# Recognition of SycN by a nanobody

The target is the type III secretion chaperone SycN from Gammaproteobacteria: MDWRNNVITELGEGMGIRGLDFGDTGVVCFQIEGAGSLYMEQKEDGILMYLVREMDSFNSLPILERALAECHYKKSFPYPLQVGVQENQLFICLFIHDVDFNRPSVESAMQFLMNKVDELKL

The starting nanobody, numbered sequentially rather than by an antibody scheme, is: EVQLVESGGGLVQAGGSLRLSCAASGFTVSTRAMDWYRQAPGKQRVVVASITKLGIIYYSNSVKGRFTISRDNAKNTVYLQMNSLKPEDTAVYYCAALELTDGGYSDGRYWGQGTQVTVSS

All structures and binding effects here are computed estimates that only experiments could confirm.

## The CDR2 strand and the CDR3 flank

The first design combines I56E/Y105W/R109Y, and the modelled interaction gets much weaker. In the parent, the best design so far, CDR2 Ile56 rests on target Phe30 and Ile32. In CDR3, Tyr105 lies against target Gly14, and Arg109 hydrogen-bonds to the backbone of target Gly16. The variant has no reliable binding geometry. A carboxylate on a hydrophobic patch is a plausible cause, but the three substitutions cannot be separated here.

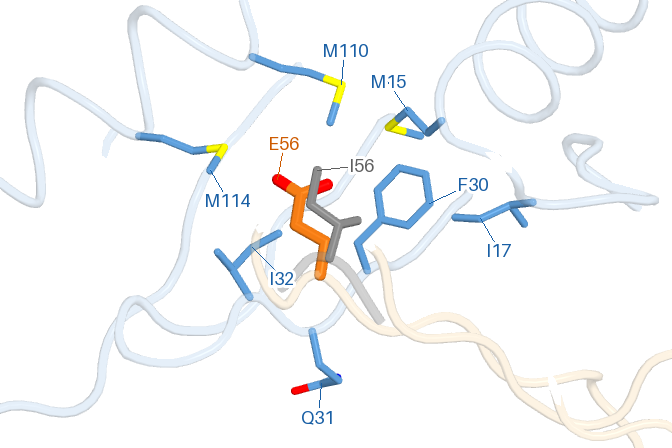
I56E overlaid on the parent's pose, with the old side chain gray, the new one orange, and target residues including Phe30 and Ile32 blue. Only one of the repeated predictions is pictured each time, with dashes for its possible hydrogen bonds; the description keeps to bonds found in a majority of the models.

R109Y alone is computed to be unfavorable. The binder's arginine sits near the like charge of target Arg18, whereas tyrosine hydrogen-bonds to that residue and still lies against it. Binder Leu100 also gains contact with target Met15. However, the bond to target Gly16 disappears, as does a backbone hydrogen bond from binder Asp107 to target Arg18. These losses may outweigh any relief from repulsion.

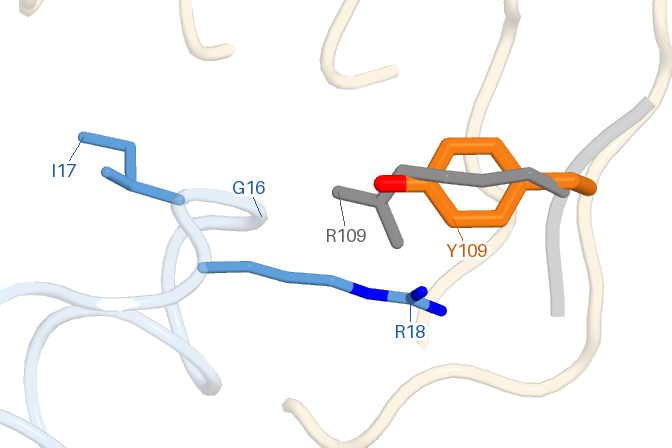
R109Y beside target Gly16, Ile17 and Arg18.

Leucine at the same position, R109L, underperforms in silico. It makes no lasting target contact, and although binder Leu98 now meets target Gly16, binder Asp107 again loses its bond to target Arg18. Both replacements suggest that Arg109 helps hold CDR3 against this target loop.

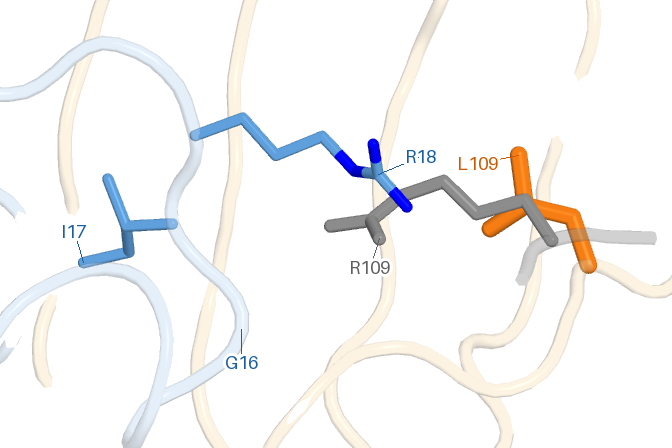
R109L with target Gly16, Ile17 and Arg18.

Y105D, also in CDR3, is predicted to boost binding and is carried forward. The tyrosine's contact with target Gly14 is lost, and the aspartate finds no steady partner. Direct contacts do not explain the gain.

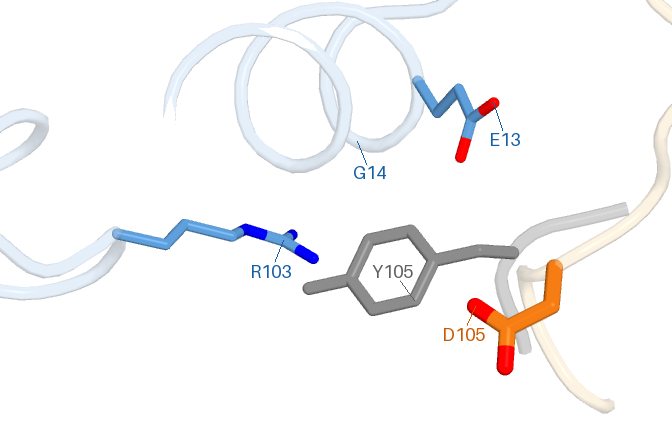
Y105D with target Glu13, Gly14 and Arg103.

## The surface around target Gly16 and Ile17

In CDR1, A33V is favored by the calculation and joins Y105D in the parent. Like alanine, valine sits against target Gly16. Glycine leaves its backbone accessible, so a somewhat larger nonpolar group may cover it better. The gain comes even though binder Ile51 loses contact with target Glu33, and binder Thr52 and Ile56 with target Met15.

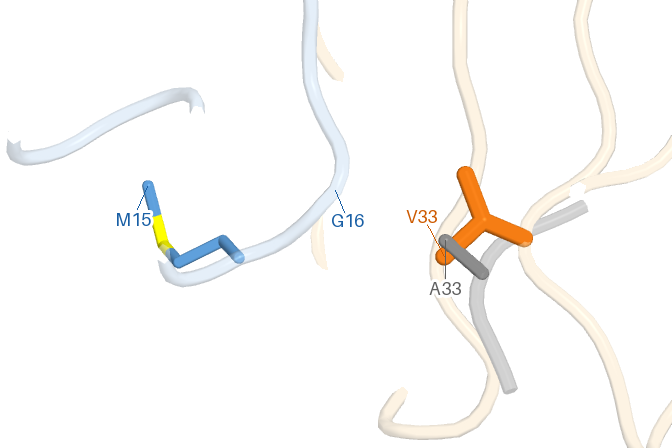
A33V beside target Met15 and Gly16.

With T52V in CDR2, the modelled interaction gets much weaker. The parent's threonine nestles against target Ile17, while the variant cannot be placed with confidence. Valine has nearly the same shape but carries a methyl in place of the hydroxyl. This suggests a role for the hydroxyl, although no hydrogen bond from it to the target is seen.

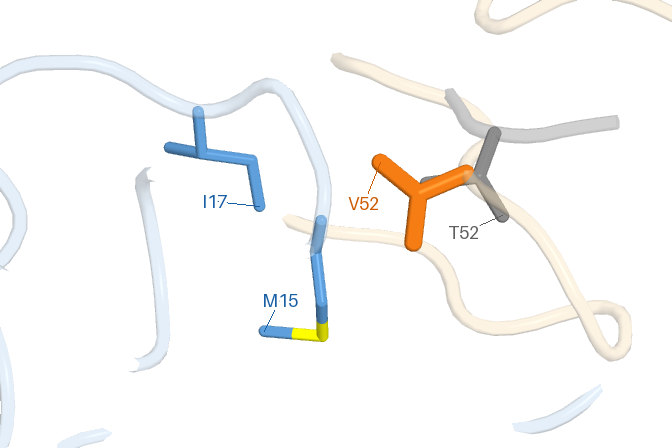
T52V beside target Met15 and Ile17.

The CDR3 charge reversal D107R is predicted to diminish binding sharply. In this parent, Asp107 only grazes target Arg18, and the arginine has no persistent contact. Elsewhere, binder Thr52 and Ile56 gain contact with target Met15 and Ile32, respectively, while binder Ser50 leaves target Ile17. Extra positive charge near target Arg18 and binder Arg109 may be costly, but the contacts hardly explain so large a loss.

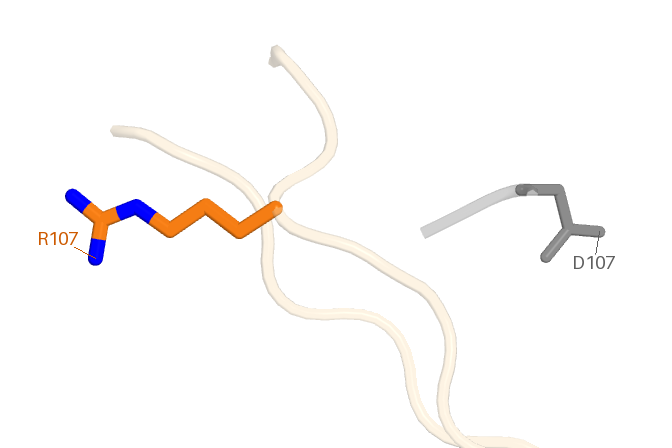
D107R, with the parent overlaid on the new pose and no target residue near enough to draw.

L98H, near the start of CDR3, is strongly disfavored by the calculation. Leucine only brushes target Gly16, whereas histidine hydrogen-bonds to its backbone. Meanwhile, binder Arg109 loses its own bond to that backbone, and CDR2 gains contact with target Met15 and Ile32 as binder Ser50 parts from target Ile17. The histidine may displace a better partner, so a new hydrogen bond need not be a net gain.

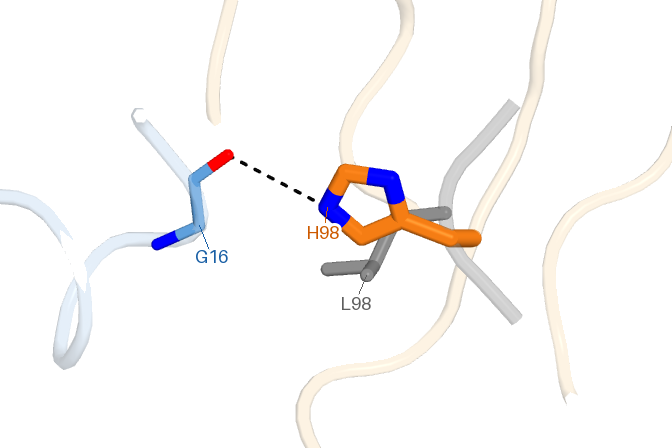
L98H next to target Gly16.

Back in CDR2, T52E underperforms by a wide margin in silico. A longer, charged side chain replaces the threonine touching target Ile17, and no dependable complex emerges. Glutamate would probably have to shed water against this nonpolar surface without a compensating charge.

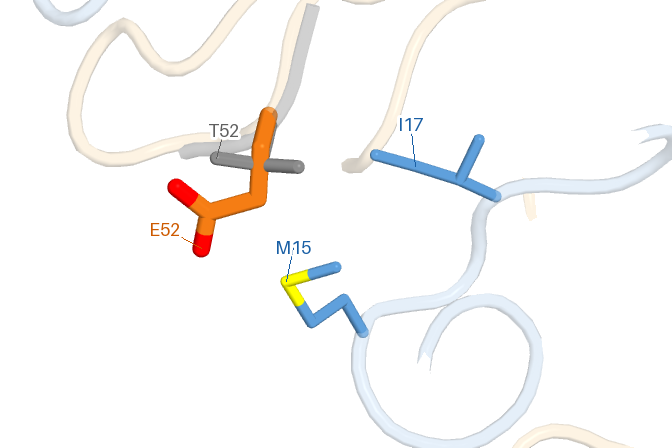
T52E overlaid on the parent's pose, near target Met15 and Ile17.

## The CDR2 turn and the other loops

G55N, in the CDR2 turn, is computed to be highly unfavorable. Glycine forms a main-chain hydrogen bond with the backbone of target Glu33. Asparagine also touches and hydrogen-bonds to that residue, but the binder shifts. Its framework Arg71 loses a salt bridge to target Glu33, and its Ile57 no longer lies against target Gln31. The turn may need glycine's small size or backbone freedom to keep these contacts aligned.

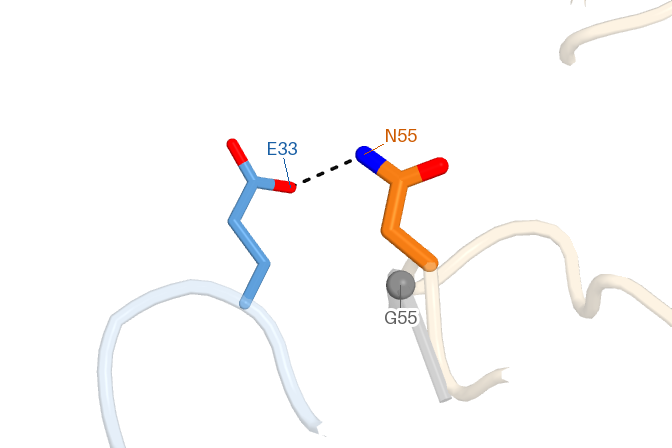
G55N beside target Glu33.

For V33A/D105Y/D107G, spanning CDR1 and CDR3, the modelled interaction gets far weaker. Binder Ala33 still meets target Gly16, binder Tyr105 skims target Glu13, and the backbone of binder Gly107 hydrogen-bonds to target Arg18. CDR2 also gains contact with target Met15 and Ile32. Undoing two favorable substitutions probably contributes to the loss, leaving the share of D107G unknown.

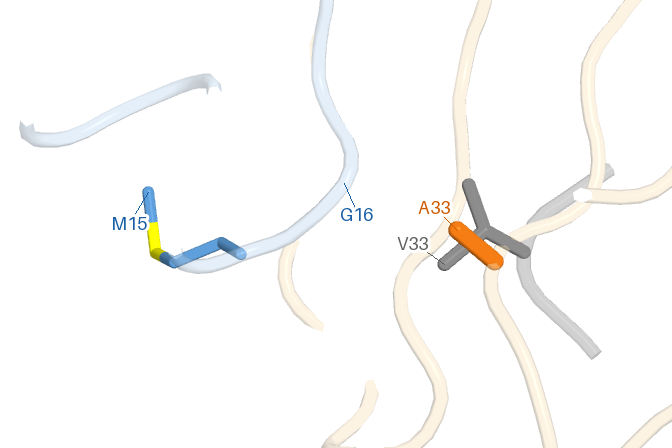
V33A with target Met15 and Gly16.

## The strand edge and its hydrophobic patch

I57F in CDR2 is predicted to diminish binding greatly. The parent's isoleucine leans on target Gln31, and their backbones hydrogen-bond as neighboring strands do. With phenylalanine, the binder's placement becomes uncertain. The backbone groups are unchanged, so the bulky ring or the loss of β-branching may disturb the pairing.

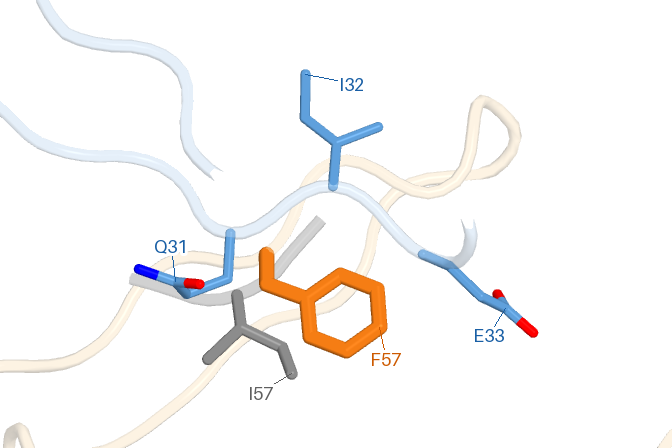
I57F alongside target Gln31, Ile32 and Glu33.

The calculation for V33D/Y58I/Y59V, across CDR1 and CDR2, strongly disfavors the combination. In the parent, Val33 covers target Gly16, Tyr58 spans target Ile17, Leu20 and Phe30, and Tyr59 lightly touches target Gln31. The variant yields no trustworthy arrangement. Either the new charge or the missing aromatic surface could be responsible.

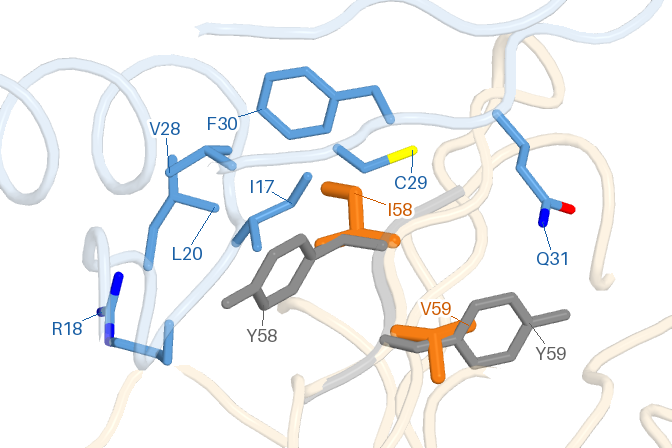
Y58I/Y59V overlaid on the parent's pose, with target residues including Ile17, Leu20, Phe30 and Gln31.

The CDR2 design I51H/I56Q/I57T greatly underperforms in silico. The parent's Ile51 just reaches target Glu33, its Ile56 rests on target Phe30, and its Ile57 pairs with target Gln31. Making all three more polar leaves no convincing binding mode. Lost hydrophobic surface is a reasonable explanation, though no single substitution can be blamed.

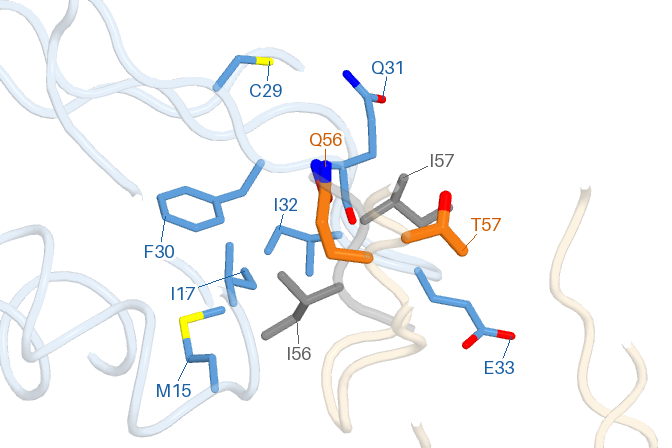
I56Q/I57T facing target residues including Phe30, Gln31 and Ile32.

S50Y/T52S/I57Y, again within CDR2, is computed to be very unfavorable. Binder Ser50 and Thr52 both adjoin target Ile17 in the parent, whose Ile57 lies along target Gln31. The variant cannot be positioned reliably. The tyrosines may crowd the interface, in keeping with I57F, while the effect of serine alone remains unknown.

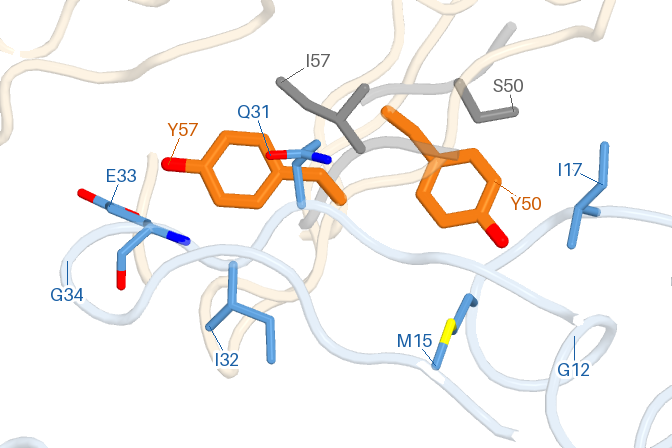
S50Y/I57Y with target residues including Met15, Ile17 and Gln31.

With Y58D alone, the modelled interaction gets much weaker. The substitution removes the CDR2 ring that covers target Ile17, Leu20 and Phe30, and no well-defined complex remains. A short, charged aspartate presumably can neither span these nonpolar side chains nor tolerate burial among them.

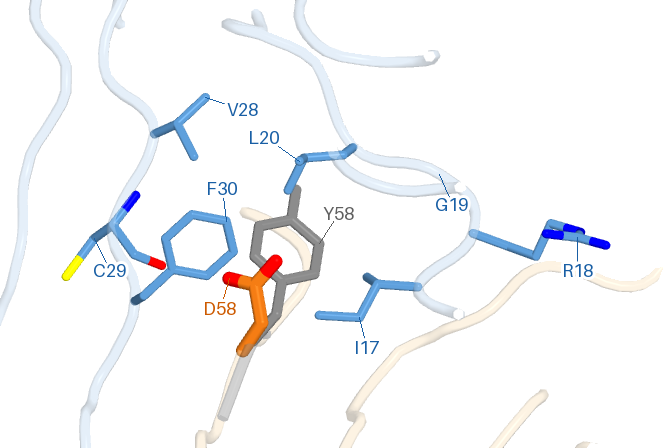
Y58D overlaid on the parent's pose, with target residues including Ile17, Leu20 and Phe30.

## The rim and center of the interface

L54N/L100G/G104Y, with one substitution in CDR2 and two in CDR3, is predicted to boost binding and becomes the parent. Binder positions 54 and 100 have no steady target contact before or after. Binder Gly104 has none either, but Tyr104 lies against target Gly14 and Arg103 and hydrogen-bonds to target Arg103 and Glu107. Tyrosine suits this helical surface, offering a ring for packing and a hydroxyl that can both donate and accept hydrogen bonds.

Binder Gly103 also gains a backbone-to-backbone bond with target Gly14, and binder Ile56 regains target Met15 and Ile32. The tyrosine is the most visible contributor, but it is not tested alone, and the other substitutions may help shape the loops.

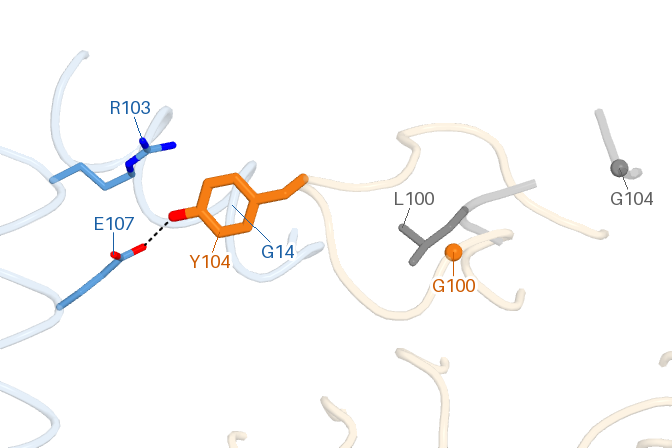
L100G/G104Y, with the parent overlaid on the new pose and target Gly14, Arg103 and Glu107 drawn.

T52W in CDR2 is heavily disfavored by the calculation. The parent's threonine still sits against target Ile17, and with tryptophan no credible placement is found. The indole is probably too large. Together with the valine and glutamate results, this suggests a site sensitive to both size and chemistry.

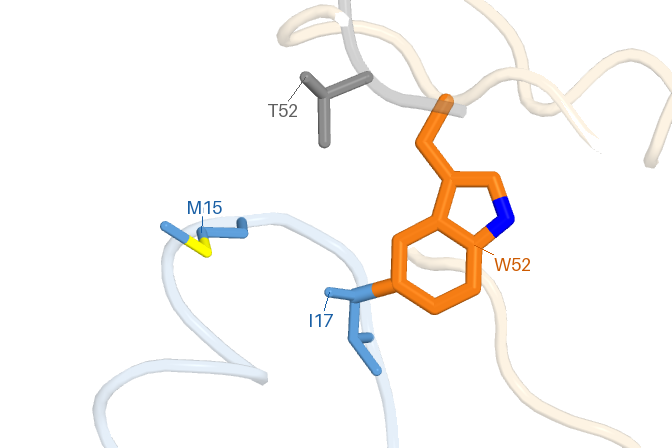
T52W beside target Met15 and Ile17.

## The assembled interface

The best design carries A33V/L54N/L100G/G104Y/Y105D and far outperforms the starting nanobody in silico, with a confidently predicted interface.

Its sequence is: EVQLVESGGGLVQAGGSLRLSCAASGFTVSTRVMDWYRQAPGKQRVVVASITKNGIIYYSNSVKGRFTISRDNAKNTVYLQMNSLKPEDTAVYYCAALEGTDGYDSDGRYWGQGTQVTVSS

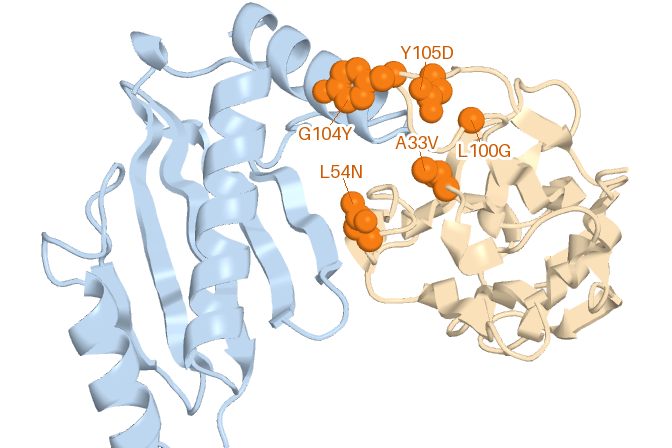
The whole final complex, with SycN pale blue, the nanobody pale orange, and side chains that differ from the start as orange spheres.

## What SycN wants from a binder

The predictions favor a CDR2 that pairs with the target backbone, through Gly55 at target Glu33 and Ile57 at target Gln31, supported by the salt bridge from framework Arg71. Alongside, they favor aliphatic Ile56 and aromatic Tyr58 on the binder to cover target Met15, Ile17, Leu20, Phe30 and Ile32. The binder's compact Ser50 and Thr52 fit against target Ile17, and its Val33 is preferred to alanine over target Gly16.

In CDR3, the calculations favor keeping Asp107 and Arg109, which hydrogen-bond to the target loop at Arg18 and Gly16. They prefer aspartate to tyrosine at binder position 105. Binder Tyr104, favored in company with Asn54 and Gly100, extends the interface to target Arg103 and Glu107.

In the binder, the predictions argue against charge facing the hydrophobic patch, an aromatic ring at position 57, histidine at 98, arginine at 107, and the tested replacements for Thr52, Gly55 and Arg109. New hydrogen bonds are disfavored here when they come at the cost of established ones.